The target is a polymerase nucleotidyl transferase domain-containing protein, possibly just one domain of it: MRKNLVDISLRLHKEKRKYFENYKIYCKRIKEIAESILGEVKVLVFGSVIKNKHQPTSDIDVLIISENLPQNFDERARIRTEIKSKIAPFSPFQIHLSTPEEFDNWYKNFLKDEYEEV

The starting design is an 83-residue minibinder: QDDDVKAMVQIIREPFGDNEFEYILFGYVRGPKEKARKAFKELLEELKEYAKKYGAVDGFSLFKRKSGDIEEKFAEIRVVRKN

Co-folded model of the target and the binder:
Amino acid sequence: MRKNLVDISLRLHKEKRKYFENYKIYCKRIKEIAESILGEVKVLVFGSVIKNKHQPTSDIDVLIISENLPQNFDERARIRTEIKSKIAPFSPFQIHLSTPEEFDNWYKNFLKDEYEEV
Amino acid sequence: QDDDVKAMVQIIREPFGDNEFEYILFGYVRGPKEKARKAFKELLEELKEYAKKYGAVDGFSLFKRKSGDIEEKFAEIRVVRKN
């Protein structure tokens, strides 16, 4: 058939517009999902979306901070995957996971004060 | 039209100890079982090629979920920066 089975490149979809226009509502849902998995969390949104400079290929960066975050990569990957799958796997949300220590040591310097708390 | 196979890739850069970065290559495929399996195999090959550009593969995680006739397949590849 003439239709491609897989399109691996990121593509602009009209459906993605709703996520950028309503990212605050979706981020609250992400926080609720993260709480169900990790307990108490702090959630920050950063990147081009909060600066109103997003492009068609942009992502919405969401940082989830939890003391209960496991250290092992496989366990972190499962948590990220579960959150992505529950909110909308095809959405432009990019899920970052961090402990409070990792935030203080690494993310805090990257973000400065260019973020919104959910 | 969108009842066939859909695929997505994300490249996530995260700080990781000692002022180093890691990359997480995230891949996702959704579709009917046989089509999703075929597409996912192709996606994995592309992700492995992308990983070579970013450094050394240091982790690999696969996850699958099924809902009715639809299968969802996830891949995460951890790549650490080369010195």

The binder lays four strands against the target. Strand 1 runs alongside the target strand carrying F93, Q94 and H96, and reaches the helical residues W106, Y107 and F110. Strands 2 to 4 cover a target helix bearing F73, A77, R80, T81, K84 and S85, while strands 1 and 2 also meet the target loop at P89 and F90.

All structures and binding effects here are model predictions, and experiments might show something different.

## Trial 1: E76K

Does the E76K variant gain or lose predicted affinity?

Result: It loses a great deal of predicted affinity. On strand 4, E76 packs against target A77 and R80, forms a salt bridge with R80 and hydrogen-bonds to T81. With lysine, the model cannot place the binder reliably. The likely reason is that a positive charge now faces the target's arginine.

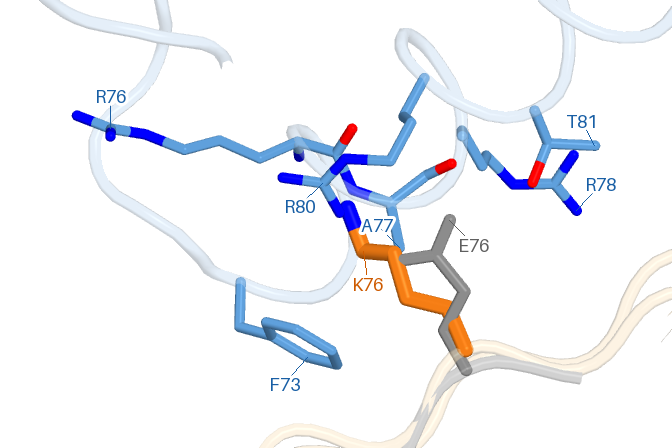
E76K laid onto the earlier pose near target A77, R80 and T81, with the old side chain gray, the new one orange and target residues blue. Dashes in these pictures mark polar contacts in a single prediction; only those that persist from model to model count as bonds in the text.

## Trial 2: R13K

What happens to predicted binding if we go with R13K?

Result: Predicted binding is roughly unchanged, so the working design stays. Arginine and lysine both just graze target H96 from strand 1. The swap keeps the charge at a position that seems to contribute little.

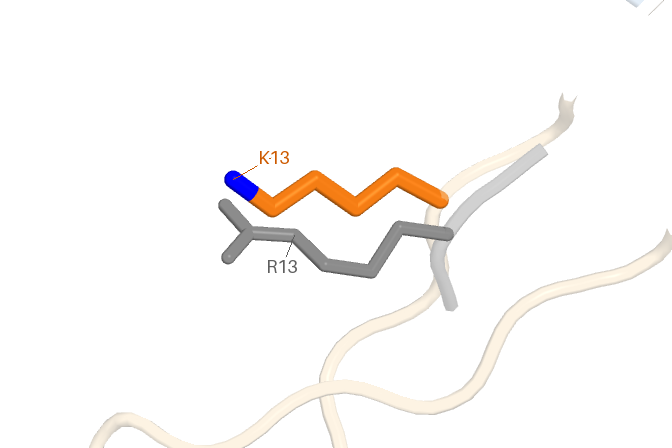
R13K, with no target residue close enough to draw.

## Trial 3: I11F+R30A

In the model, is I11F+R30A an upgrade or a downgrade?

Result: A predicted downgrade, and we discard it. I11 on strand 1 makes a backbone hydrogen bond to target Q94, and R30 on strand 2 rests against target F90. The variant has no dependable pose. A bulky ring might disturb strand 1, or alanine might leave F90 less covered; we cannot separate the two.

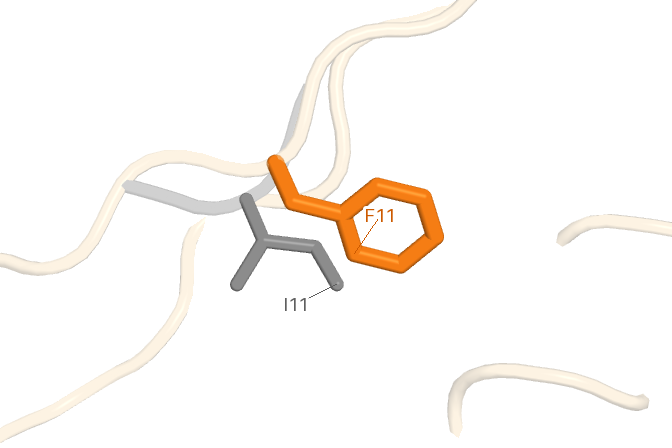
I11F, with no target residue close enough to draw.

## Trial 4: F21W+R65F+E76L

Would passing over F21W+R65F+E76L mean missing a better predicted binder?

Result: Yes, it is predicted to bind better and becomes the working design. W21 on strand 2 keeps the contact with target F110, using a larger ring. On strand 3, position 65 trades a hydrogen bond to target S85 for packing on T81. L76 still lies against target A77 and R80 but gives up the salt bridge and hydrogen bond. Elsewhere, binder E42, E46 and F63 pick up target M1, L5 and A77, respectively. Added packing may outweigh the lost polar bonds, though no single edit can take credit.

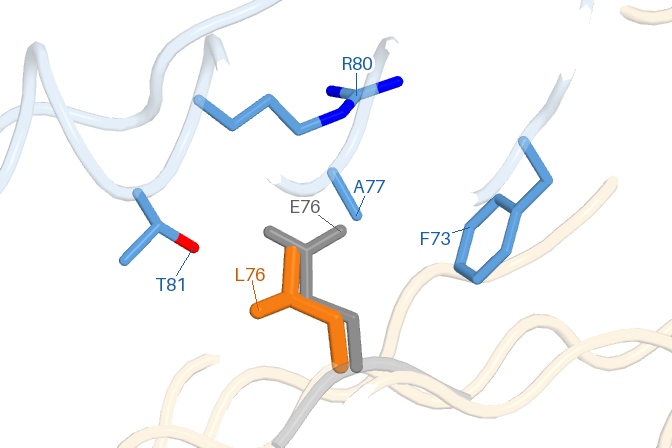
E76L with target F73, A77, R80 and T81.

## Trial 5: R78S

What does R78S do to the computed affinity?

Result: It lowers the computed affinity sharply, and we keep arginine. The binder's R78, on strand 4, lies against target F73. Serine is probably too short to cover that ring, and no trustworthy pose emerges.

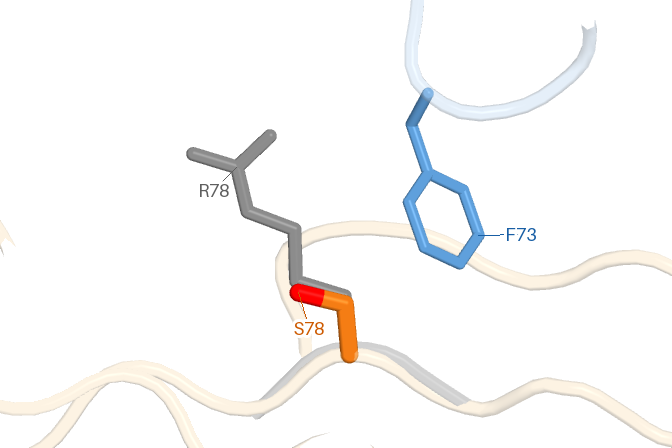
R78S laid onto the earlier pose beside target F73.

## Trial 6: K6R+R13K

Does K6R+R13K gain or lose predicted affinity?

Result: It gains predicted affinity, and both edits carry forward. R6 on strand 1 retains lysine's packing on target F90 and adds a salt bridge to target E15. Binder D3 also pairs with target K3, while the contacts from binder E42 and E46 disappear. K13 still only brushes target H96. Since R13K alone changed little earlier, K6R is the likelier cause, perhaps through arginine's longer reach.

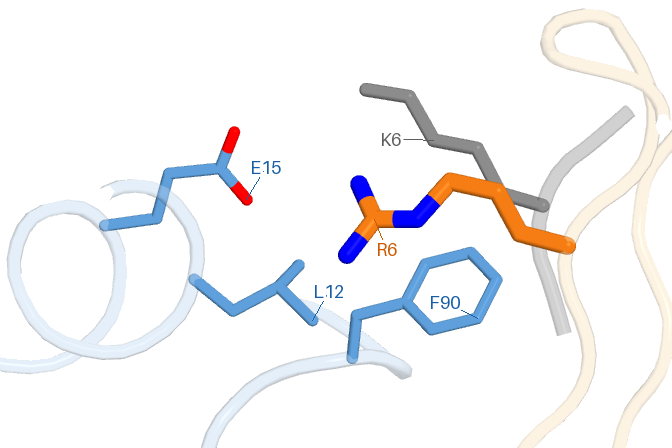
K6R with target L12, E15 and F90.

## Trial 7: F65K

What happens to modelled binding with F65K?

Result: Modelled binding improves, and K65 joins the working design. Phenylalanine packs on target T81, whereas lysine hydrogen-bonds to target S85, as the original arginine did. Binder F74 loses a contact with target P89. A long polar side chain seems to suit this spot, suggesting that the gain in trial 4 came from its other edits.

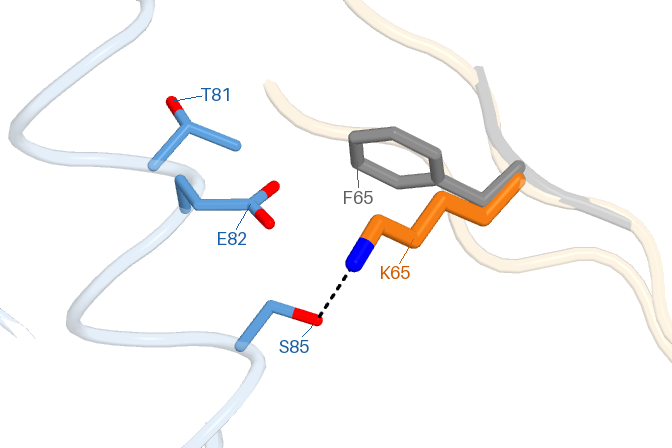
F65K with target T81, E82 and S85.

## Trial 8: Y28F+F74E

Is Y28F+F74E a predicted upgrade or downgrade?

Result: A large predicted downgrade, so neither edit stays. Y28 on strand 2 covers target P89 and F90, and F74 on strand 4 covers target T81 and S85. The variant's placement is too uncertain to read contacts from. Replacing a packing ring with a charge is more drastic than removing a hydroxyl, making F74E the stronger suspect.

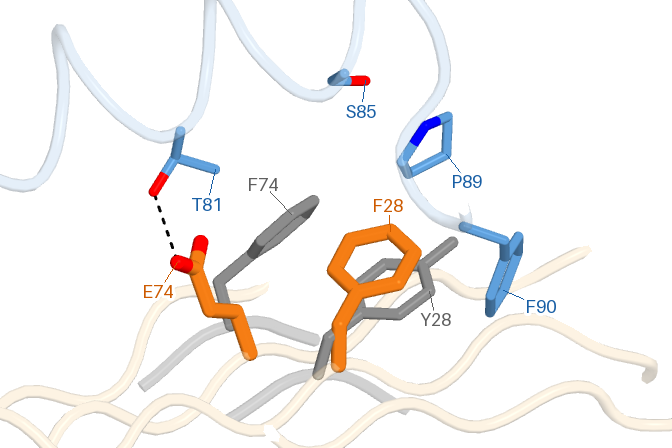
Y28F+F74E with target T81, S85, P89 and F90.

## Trial 9: F16L+L76Q

If we set F16L+L76Q aside, do we miss a better predicted binder?

Result: Yes, predicted binding is stronger, and we adopt both edits. On strand 1, F16 has no consistent contact, and L16 just reaches target W106. Q76 keeps leucine's packing and adds hydrogen bonds to target R80, T81 and the backbone of A77. Binder I24 and F26 also settle against R80. An amide can both donate and accept hydrogen bonds, which plausibly explains the gain, although L76Q is not tested alone.

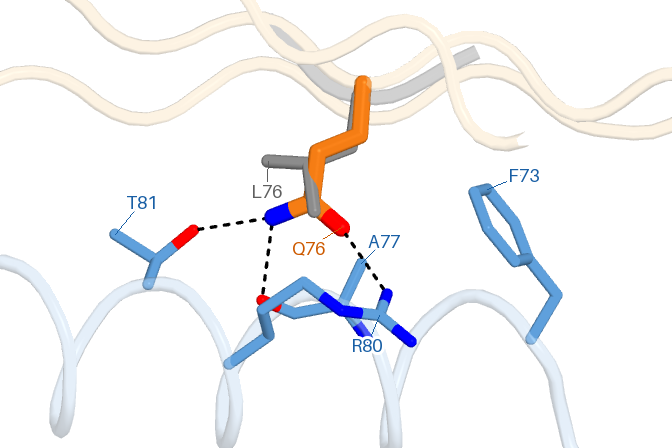
L76Q with target F73, A77, R80 and T81.

## Trial 10: L16R

What does L16R do to predicted affinity?

Result: It raises predicted affinity, and R16 enters the working design. Where leucine only skims target W106, arginine packs against it, although binder E14 loses its contact with target H96. A long, positively charged side chain can lie favorably along a tryptophan ring, and that may be the benefit here.

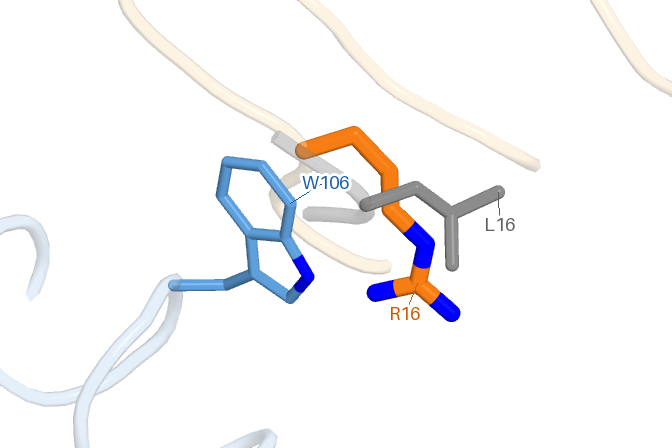
L16R beside target W106.

## Trial 11: I11V

Does I11V gain or lose computed affinity?

Result: Neither; computed affinity is about the same, and I11 stays. Valine preserves the backbone hydrogen bond to target Q94. That bond needs no particular side chain, and both of these branched residues suit a strand.

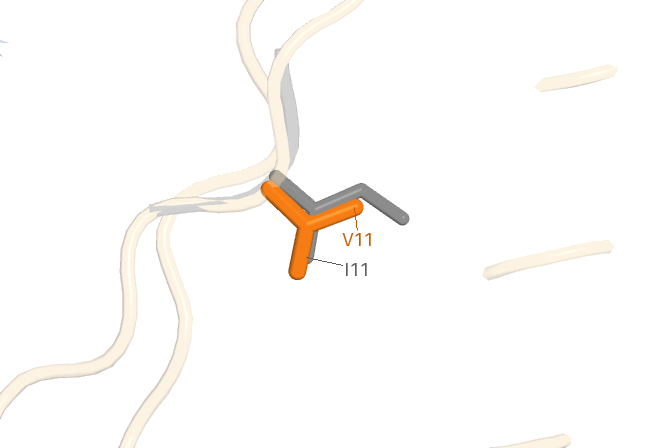
I11V, with no target residue close enough to draw.

## Trial 12: G17K+Y28V

What happens to predicted binding if we choose G17K+Y28V?

Result: Predicted binding hardly moves, and neither edit is kept. G17 on strand 1 grazes target W106, while K17 packs on both N105 and W106. V28 still covers target P89 and F90, so a ring appears optional there. Binder K65 goes from hydrogen-bonding with target S85 to simply resting on it. Small gains and losses may cancel.

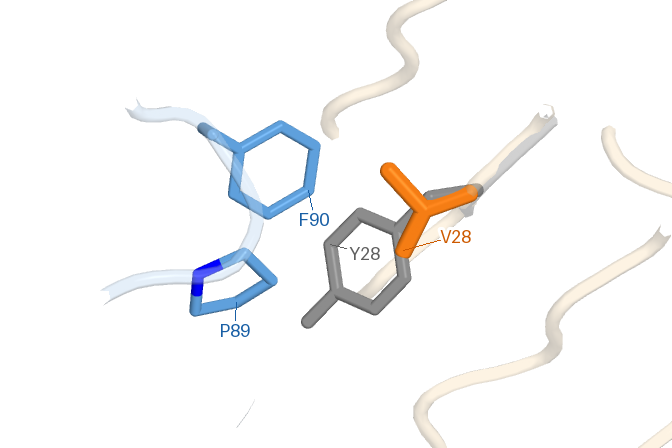
Y28V with target P89 and F90.

## Trial 13: Q1N+F74Y

By prediction, is Q1N+F74Y an upgrade or a downgrade?

Result: Neither; it is a predicted sideways move, and the working design stands. The binder's first residue loses a faint contact with target K3. F74 currently packs on target T81, S85 and P89; tyrosine keeps T81, hydrogen-bonds to S85 and loses P89. That looks like an even trade.

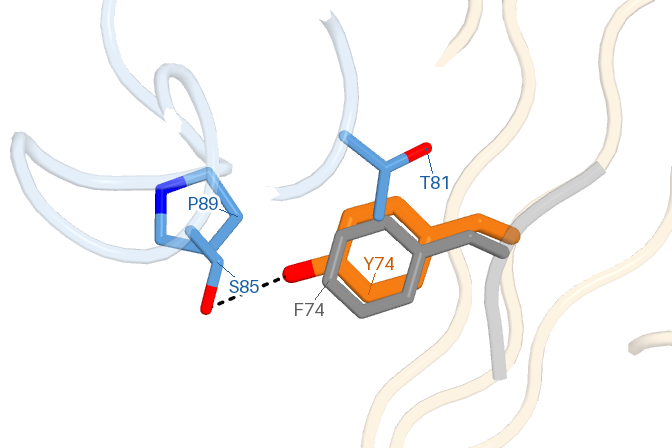
F74Y with target T81, S85 and P89.

## Trial 14: R16I+E20H+S61V

Would dropping R16I+E20H+S61V cost us a better predicted binder?

Result: No, predicted binding declines steeply, so we drop it. R16 packs on target W106, E20 on strand 2 has no lasting contact, and S61 on strand 3 lightly touches target F73, D74 and A77. The model finds no convincing pose for the variant. Losing the arginine could matter, as could crowding by valine, but neither is isolated.

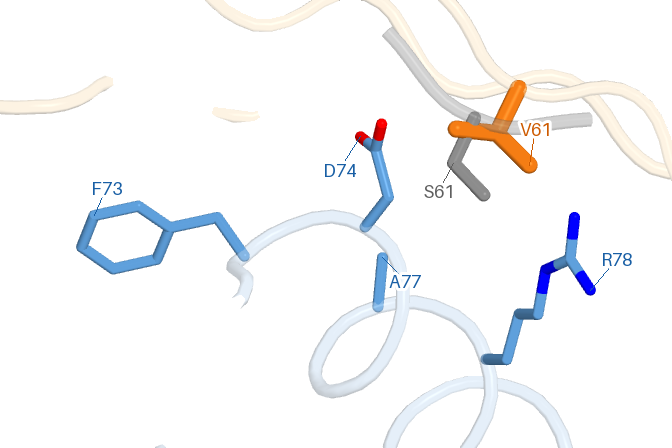
S61V with target F73, D74, A77 and R78.

## Trial 15: D2N+Q76M

What does D2N+Q76M do to modelled affinity?

Result: It lowers modelled affinity greatly, and we reject it. In the binder's opening loop, position 2 goes from packing on target M1 to brushing K3. M76 still lies against target A77 and R80 but makes none of glutamine's hydrogen bonds. Binder Q10, I12 and I24 lose packing on target Q94, H96 and R80, respectively. Leucine was workable at 76 without those bonds, so their loss may be only part of the explanation.

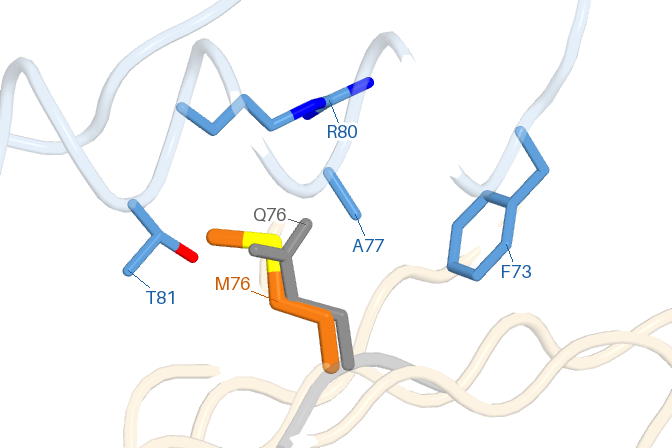
Q76M with target F73, A77, R80 and T81.

## Trial 16: R16E+W21L+F63W

Does R16E+W21L+F63W gain or lose predicted affinity?

Result: It loses heavily in predicted affinity, and nothing carries forward. E16 scarcely reaches target W106, and L21 no longer holds target F110. On strand 3, F63 covers target A77, R78 and T81, but tryptophan retains only T81. A new hydrogen bond from binder E14 to target Y107 apparently cannot offset thinner packing in three places.

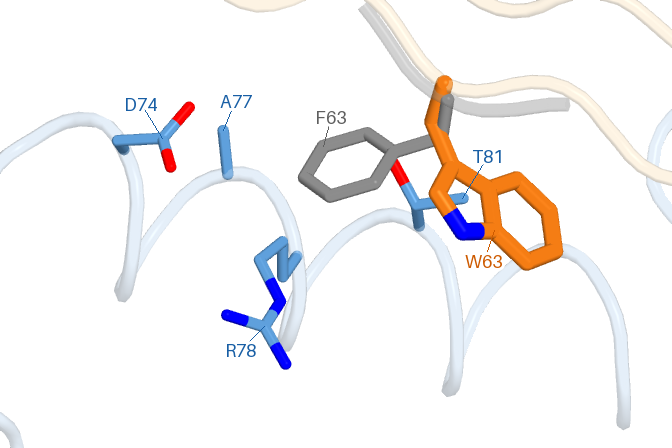
F63W with target D74, A77, R78 and T81.

## Trial 17: E14D+R78Q

What happens to computed binding with E14D+R78Q?

Result: Computed binding gets much weaker, so the working design is unchanged. On strand 1, D14 loses glutamate's salt bridge to target R80, and binder Q78 loses arginine's contact with target F73. The pose shifts, pulling binder F63 off target A77 and R78, and binder Q76 out of its packing on R80. Both replacements may simply be too short.

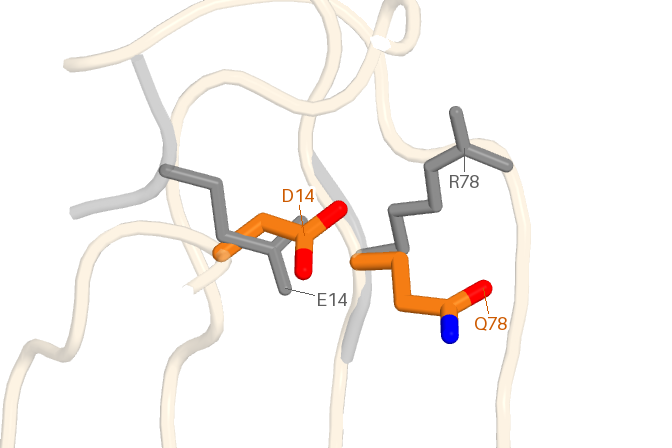
E14D+R78Q, with the old binder laid onto the new pose and no target residue close enough to draw.

## Trial 18: Q10E

Is Q10E an upgrade or a downgrade in the prediction?

Result: A predicted downgrade, and Q10 stays. On strand 1, glutamine hydrogen-bonds to the backbone of target F93 and packs on Q94. Glutamate exchanges both for a salt bridge with target K84, and binder I24 slips off target R80. Glutamate cannot donate a hydrogen bond as the amide can, and the new charge pair seems a poor substitute.

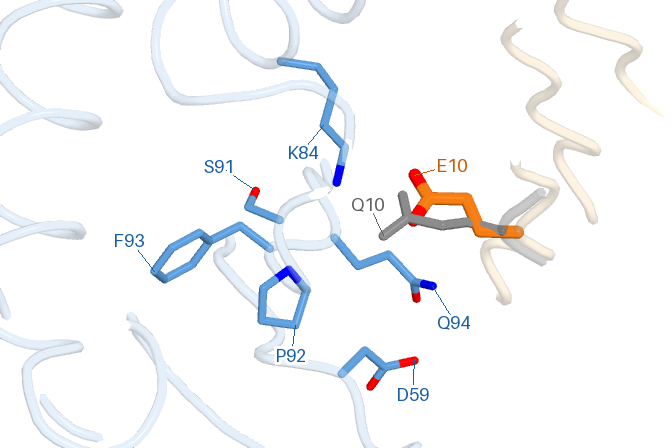
Q10E with target D59, K84, F93 and Q94.

## What this target wants

The best design, reached in trial 10, carries K6R+R13K+F16R+F21W+R65K+E76Q. It is predicted to bind far better than the start, with a confidently modelled interface: QDDDVRAMVQIIKEPRGDNEWEYILFGYVRGPKEKARKAFKELLEELKEYAKKYGAVDGFSLFKKKSGDIEEKFAQIRVVRKN

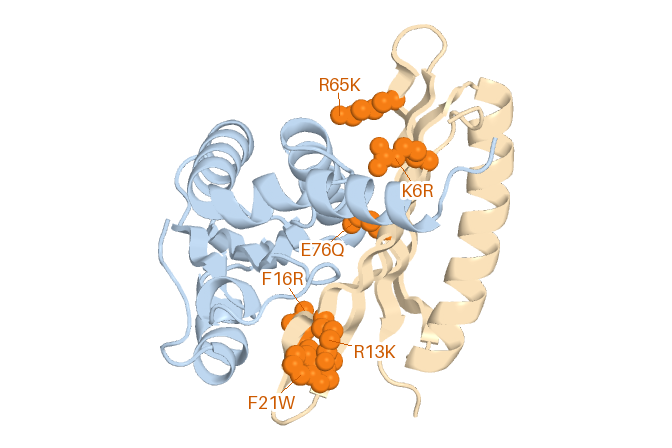
The final complex, with the target pale blue, the binder pale orange and side chains that differ from the start as orange spheres.

Along the binder's strand 1, the predictions favor arginine at 6 for target E15 and F90, glutamine at 10 for the F93 backbone, glutamate at 14 for R80, and arginine at 16 for W106. Binder position 11 bonds to target Q94 through its backbone and accepts isoleucine or valine.

Against the target helix, they favor lysine at binder position 65 near S85, glutamine at 76 among A77, R80 and T81, and arginine at 78 over F73. Aromatic rings at binder positions 21, 63 and 74 supply packing, while M8, Y28 and R30 cover target F90. Several of these preferences rest on combined edits and remain tentative.

The predictions argue most directly against lysine at binder position 76, serine at 78 and glutamate at 10. They also caution against shortening the side chains at 14 and 21, or putting acids at 16 and 74.